Scientist: Which surface of the target does this binder cover?

Colleague: An exposed strand and the loops beside it, on a DUF3592 domain-containing protein from Acidobacteriota. Every structure and outcome here is computed, and none is confirmed by experiment.

Scientist: The target is: MGIFDRLFKAQKPVDSRRERLLAIGRITDGVIIELKKGENSDIVAVYHYTLNGVEFESAEVLTEAQKNAGISYAPGSSVAIRYDPKNQVNSIIE

The starting minibinder, 66 residues long, is: DNASEDWIAMVDLRPLPGGEPTWHRIYVRGAAADAALARLRAVMRANGIRPSDYLEFDIRLKRRAQ

In silico complex, binder last:
Amino acid sequence: MGIFDRLFKAQKPVDSRRERLLAIGRITDGVIIELKKGENSDIVAVYHYTLNGVEFESAEVLTEAQKNAGISYAPGSSVAIRYDPKNQVNSIIE
Amino acid sequence: DNASEDWIAMVDLRPLPGGEPTWHRIYVRGAAADAALARLRAVMRANGIRPSDYLEFDIRLKRRAQ
């Protein structure tokens, strides 16, 4: 187990996937299907979106910023989805 | 209600540890089971989705109105 492995792990304090998708991901409309309680008071949002007639579902642990936003993540709420056009399952709730 | 579009092909995906943090599900609908499955497989190919990249890779077919 090398020091580089520890350094690389320590250099991932931010969700770089989320930052990349917010910056350069395509945007589509989605809907919250369900909110679940996760571990350590996490909130897990299950969401659904459709691209060209293909339906997708996924789940995301809401960030502190999302929990504090004035936007409702209740089931049935419309949300913006950012996704990777080269791998459309790779998505986040904005 | 158009029952001819009630075939659903779906895949459940769970990433390997260290991969994407979330599970994913894809569904396609079709008038025939083989057409829905073929469409789902085409979607997976277009997105570079391979079984070897996932801890769980579960393809299912179902008819909505049983």

How do they meet?

Colleague: The binder's second strand pairs with the target's strand around E55 and E57, while its first helix reaches target V54, N87 and Q88. Each round changes the binder and is compared with the parent sequence, the best so far.

Scientist: What do P to V at position 21 and T to K at position 22 do?

Colleague: Predicted binding is improved. V21 remains a peripheral loop residue, but where threonine only grazed the target, K22 rests on target V44 and A59. Binder K22 and W23 now form backbone hydrogen bonds with target A59, as binder E20 does with target V61. Removing proline may let the strand pairing extend, though neither change is isolated. Both enter the parent sequence.

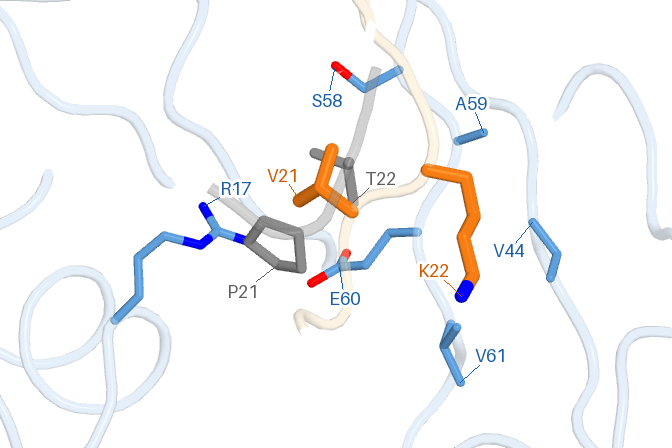
P to V at position 21 and T to K at position 22, old side chains gray and new orange, with target R17, V44, A59 and V61 in blue. Throughout, dashed lines are the polar contacts of just the one model drawn; some don't hold up in repeat predictions, and the text doesn't count them.

Scientist: And V to Y at position 28, with Y to E at position 54?

Colleague: That scores far below the parent sequence, with no reliable placement. Binder V28 sat against target V54, and binder Y54 brushed target V89. Tyrosine may be too bulky for that strand site, but this is inference.

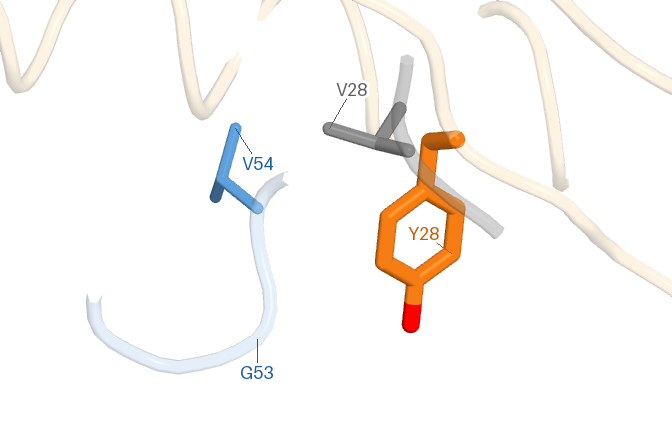
V to Y at position 28, with target G53 and V54.

Scientist: What about L to V at position 13 and E to L at position 20?

Colleague: Predicted affinity is much lower. Position 13 loses a faint contact with target V89. In the loop, leucine cannot keep glutamate's salt bridge to target R17, and backbone pairing with target A59 and V61 disappears.

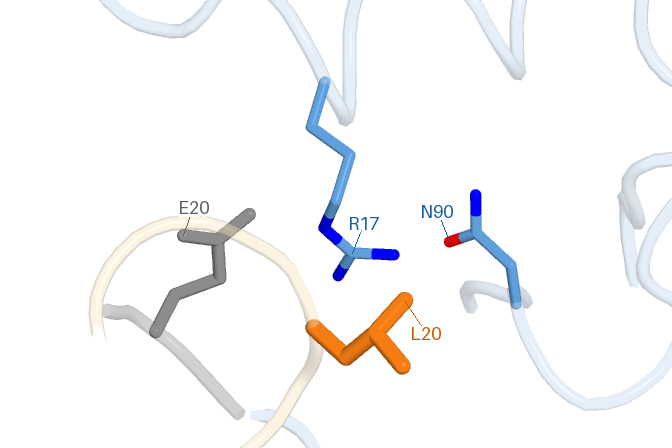
E to L at position 20, with target R17 and N90, the old binder overlaid on the new pose.

Scientist: I to T at position 26 and R to A at position 29?

Colleague: The calculation strongly disfavors them. Isoleucine spanned target F56 and V89, whereas the smaller, polar threonine reaches only F56. Alanine gives up the salt bridge to target E55. Either loss could loosen the strand.

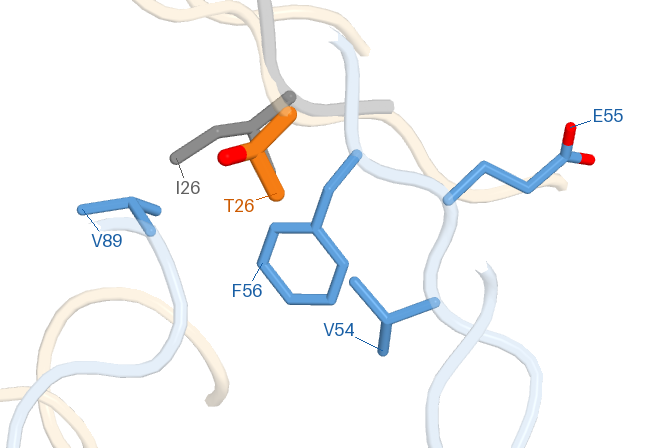
I to T at position 26, with target F56 and V89.

Scientist: How do E to V at position 20 and V to K at position 21 fare?

Colleague: Predicted binding is greatly reduced. Neither loop residue holds a contact, and pairing with target A59 and V61 goes. Binder K22 ends up near target R17, where the positive charges may repel.

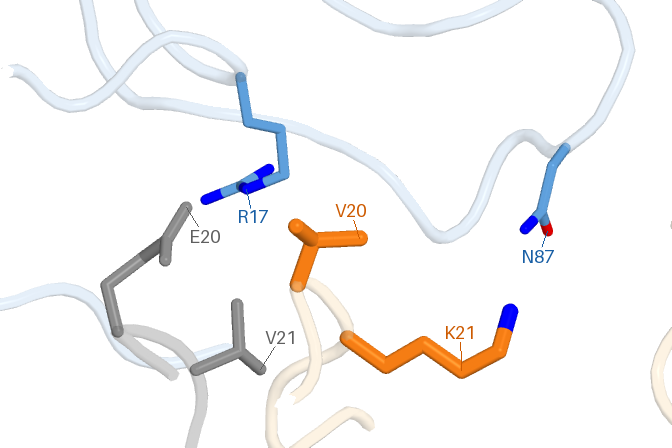
E to V at position 20 and V to K at position 21, with target R17 and N87, the old binder overlaid on the new pose.

Scientist: Take L to Q at position 13 and E to D at position 20.

Colleague: This round scores far below the parent sequence. Binder Q13 loses leucine's light touch on target V89. Aspartate still bridges to target R17, but lies near the like-charged target D15, and pairing with target A59 and V61 is lost. Keeping the salt bridge apparently isn't enough.

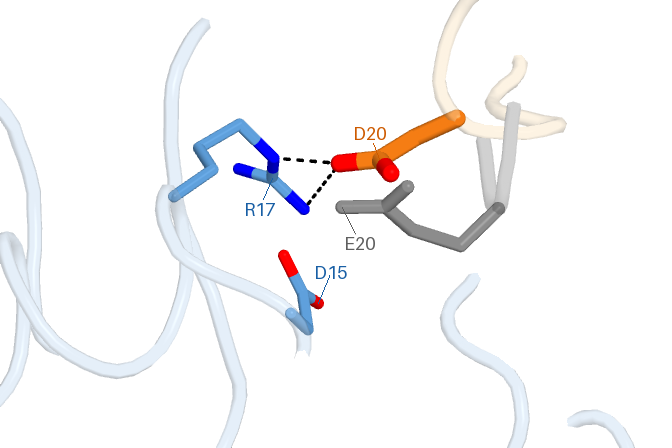
E to D at position 20, with target D15 and R17, the old binder overlaid on the new pose.

Scientist: R to Y at position 29, with N to S at position 47?

Colleague: Predicted affinity is sharply lower. Tyrosine lacks the charge to bridge to target E55. On the helix, the shorter serine only skims target N87 and Q88, losing asparagine's hydrogen bond to the Q88 backbone. Both losses plausibly matter.

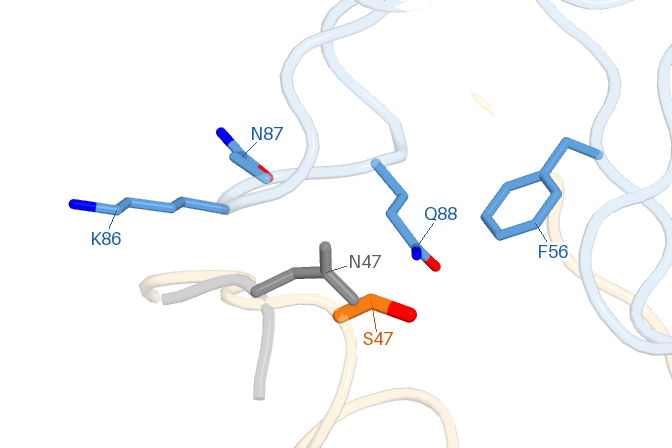
N to S at position 47, with target K86, N87 and Q88.

Scientist: What follows from R to I at position 25 and I to Y at position 26?

Colleague: A large reduction in predicted binding, and no dependable pose. Isoleucine cannot reproduce arginine's salt bridge to target E57, and tyrosine may crowd the spot that binder I26 filled against target F56 and V89.

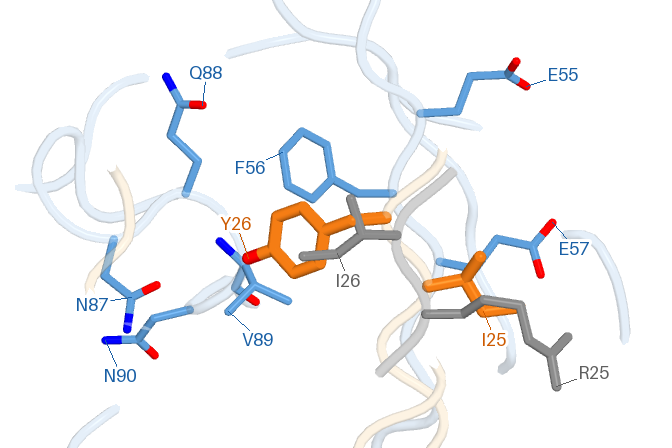
R to I at position 25 and I to Y at position 26, with target F56, E57 and V89, the variant overlaid on the earlier pose.

Scientist: V to I at position 21 and K to A at position 22?

Colleague: Predicted affinity is lower. Isoleucine sits more firmly than valine against target R17 and E60. Alanine keeps the backbone bond to target A59 but loses lysine's packing on V44 and A59, suggesting that lysine's long carbon chain is useful.

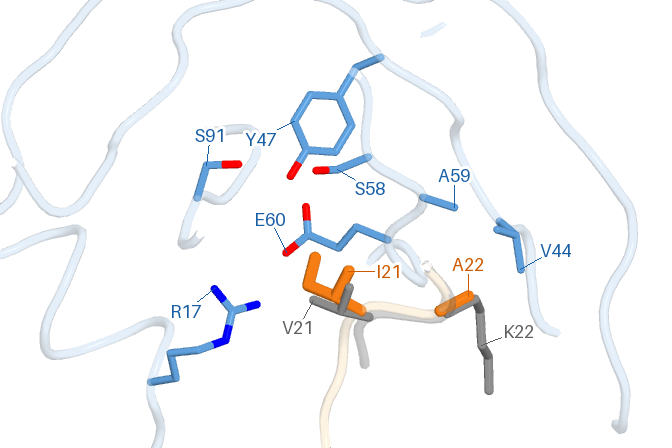
V to I at position 21 and K to A at position 22, with target R17, V44, A59 and E60.

Scientist: And W to Y at position 23, with Y to S at position 27?

Colleague: Predicted binding is essentially unchanged, so the parent sequence stays. Binder Y23 loses tryptophan's contact with target V46 but gains a hydrogen bond to E57. Serine sheds the ring's contacts with target E55 and E57. Both positions keep their backbone pairing, which may matter more than these side chains.

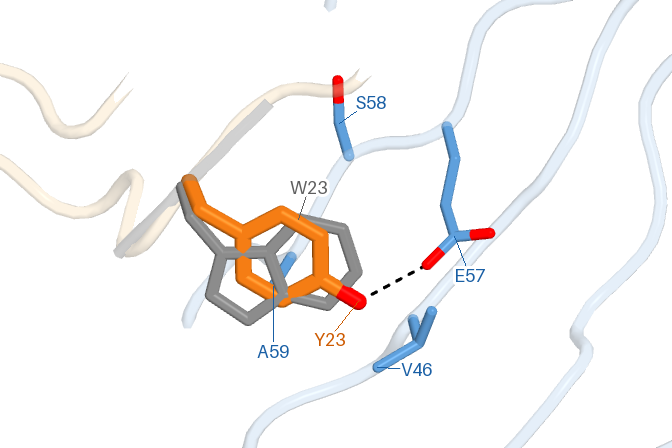
W to Y at position 23, with target V46, E57 and A59.

Scientist: What of H to Q at position 24 and R to H at position 25?

Colleague: They are heavily disfavored by the calculation, and the binder's placement becomes uncertain. Binder H24 hydrogen-bonded to target S58 and lay against V89, while binder R25 bridged to target E57. A mostly neutral histidine is probably a poor substitute for that arginine.

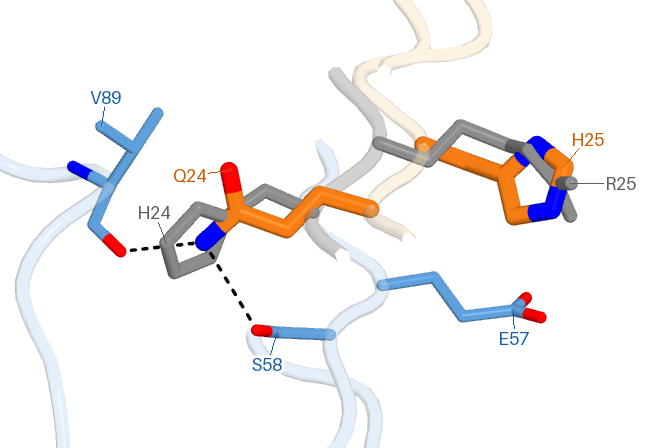
H to Q at position 24 and R to H at position 25, with target E57, S58 and V89.

Scientist: V to L at position 21 and Y to F at position 54?

Colleague: The pair scores far below the parent sequence. Leucine meets target N90 instead of valine's neighbours, binder F54 loses tyrosine's faint contact, and binder E20 and K22 lose their backbone pairing. The contacts don't explain why such mild changes disturb so much.

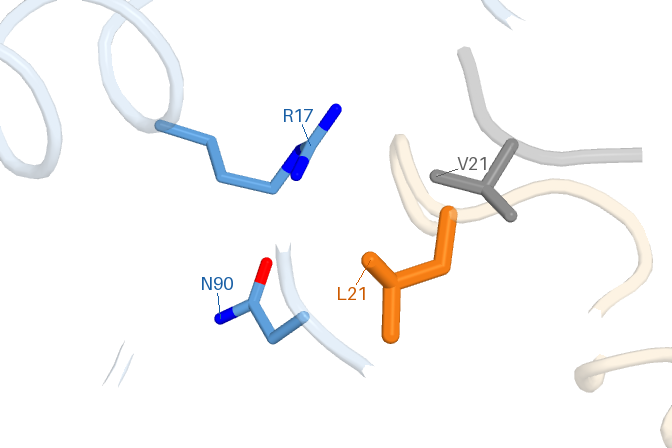
V to L at position 21, with target R17 and N90, the old binder overlaid on the new pose.

Scientist: How about E to D at position 20 and H to F at position 24?

Colleague: Predicted binding is much reduced. Phenylalanine lies against target S58 and V89, but its ring cannot make histidine's hydrogen bonds. Aspartate sits near target D15 without the R17 salt bridge, and pairing with target A59 and V61 is lost.

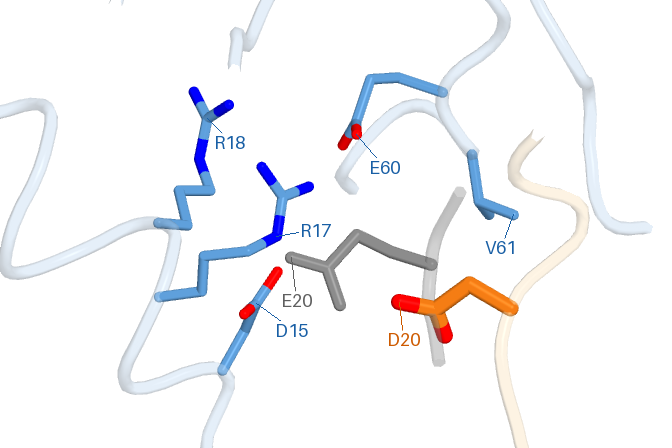
E to D at position 20, with target D15, R17, E60 and V61.

Scientist: And E to D at position 20 with R to W at position 39?

Colleague: Predicted affinity is higher, and both changes join the parent sequence. On the helix, arginine's hydrogen bond to the target G53 backbone gives way to tryptophan lying across G53 and V54. Aspartate keeps the backbone bond to target V61, while leaving both the attractive R17 and the like-charged E60. Since aspartate also appears in disfavored rounds, tryptophan is the likelier contributor, though it isn't tested alone.

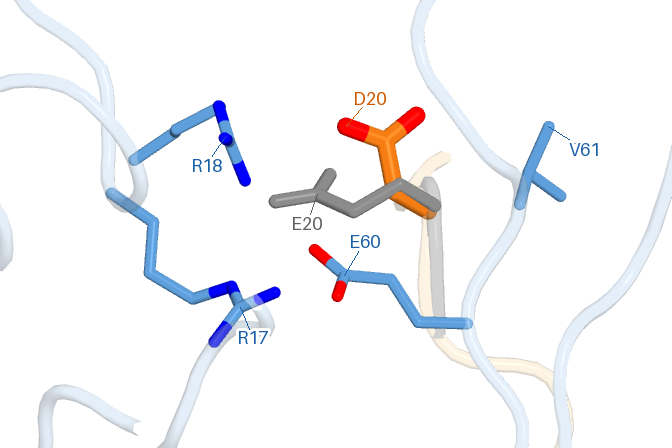
E to D at position 20, with target R17, E60 and V61.

Scientist: V to Y at position 28 and N to L at position 47?

Colleague: These score far below the new parent sequence, with no trustworthy pose. Leucine's side chain cannot replace asparagine's hydrogen bond to target Q88. Tyrosine at 28 again accompanies an uncertain placement, consistent with limited room beside target V54.

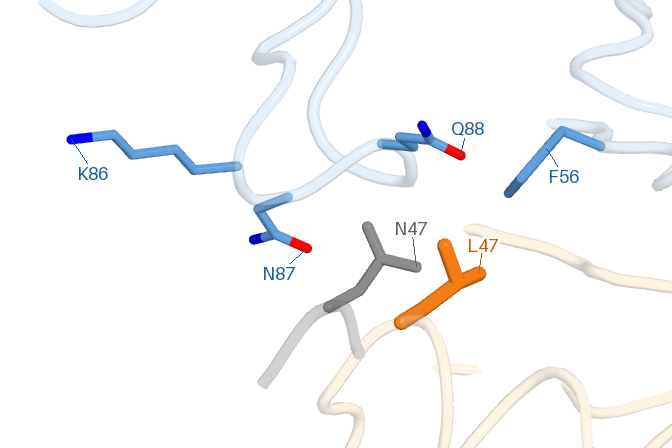
N to L at position 47, with target F56, N87 and Q88.

Scientist: What happens with D to Q at position 20 and I to W at position 49?

Colleague: Predicted binding is reduced. In its loop, tryptophan keeps isoleucine's contact with target V89 and adds F56 and a hydrogen bond to N87. However, glutamine loses the backbone bond to target V61, and binder R25 loses its salt bridge. The losses seem to outweigh the gains.

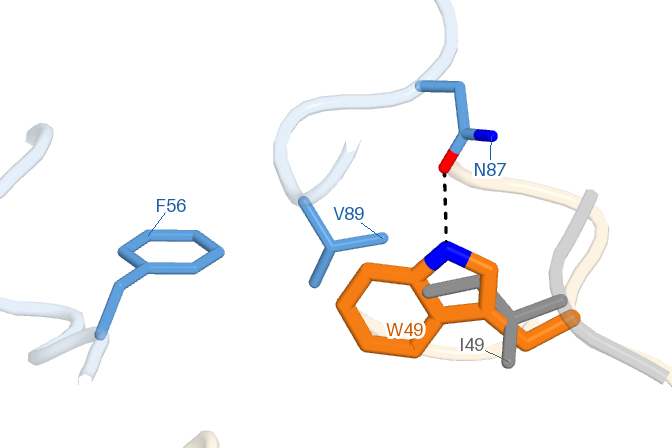
I to W at position 49, with target F56, N87 and V89.

Scientist: N to E at position 47, with Y to R at position 54?

Colleague: The calculation strongly disfavors this round and settles on no clear pose. Glutamate cannot donate asparagine's hydrogen bond to the target Q88 backbone. Binder Y54 only grazed target V89, so its contacts reveal little about arginine's effect.

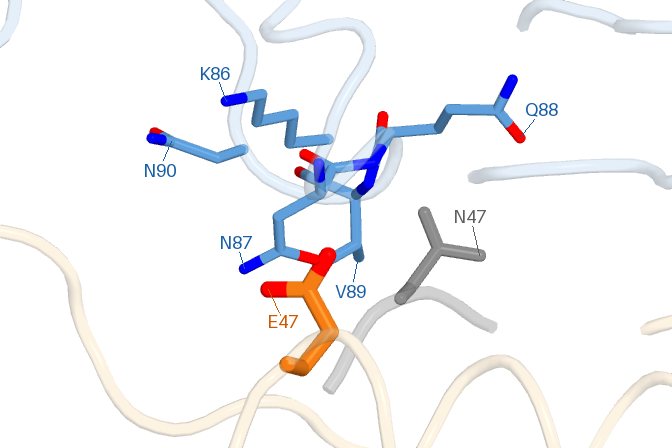
N to E at position 47, with target N87, Q88 and V89, the variant overlaid on the earlier pose.

Scientist: W to N at position 23 and N to Y at position 47?

Colleague: Predicted affinity is far lower. Binder N23 loses tryptophan's packing on target V46, E57 and A59, and pairing with A59 and V61 comes apart. Binder Y47 still meets target N87 and Q88 and hydrogen-bonds to Q88, but no longer to its backbone.

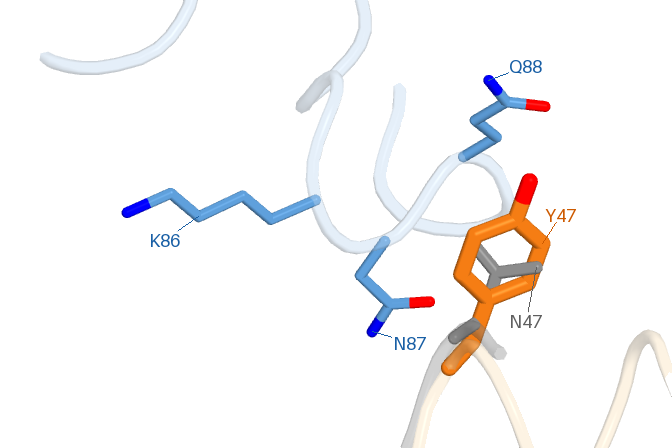
N to Y at position 47, with target K86, N87 and Q88.

Scientist: Where does that leave the design?

Colleague: The best overall scores above the start and has a confidently predicted interface. It carries E to D at position 20, P to V at position 21, T to K at position 22 and R to W at position 39.

Its sequence is: DNASEDWIAMVDLRPLPGGDVKWHRIYVRGAAADAALAWLRAVMRANGIRPSDYLEFDIRLKRRAQ

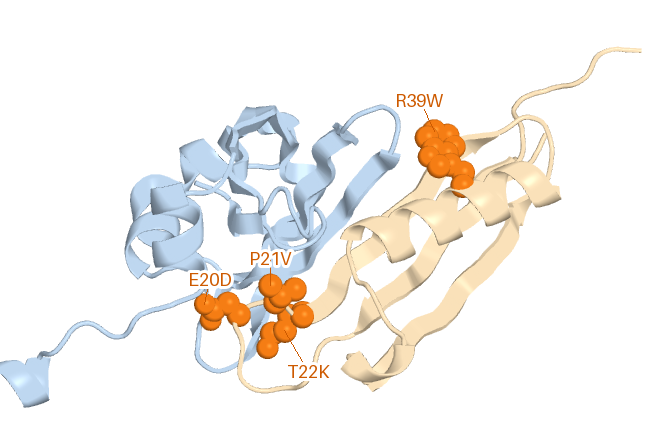
The whole final complex, target pale blue and binder pale orange, with side chains that differ from the start as orange spheres.

Scientist: So what does this target want from a binder?

Colleague: The predictions favor extended backbone pairing, with binder positions 20, 22, 23, 25 and 27 running along the target from V61 to E55. Because changes come in pairs, side-chain preferences are inferred. The binder's strand appears to want a long side chain at 22, an aromatic ring at 23, a hydrogen-bonding histidine at 24, and arginines at 25 and 29 facing target E57 and E55. Branched hydrophobic residues at 26 and 28 suit target F56, V89 and V54, while position 27 seems more forgiving.

Beyond the strand, the predictions favor binder W39 and V43 over target V54, binder I49 against target V89, and asparagine at 47 for the target Q88 backbone. They argue against tyrosine at 26 or 28, removing those arginines, replacing that asparagine, and loop changes at 20 and 21 that undo the pairing with target A59 and V61.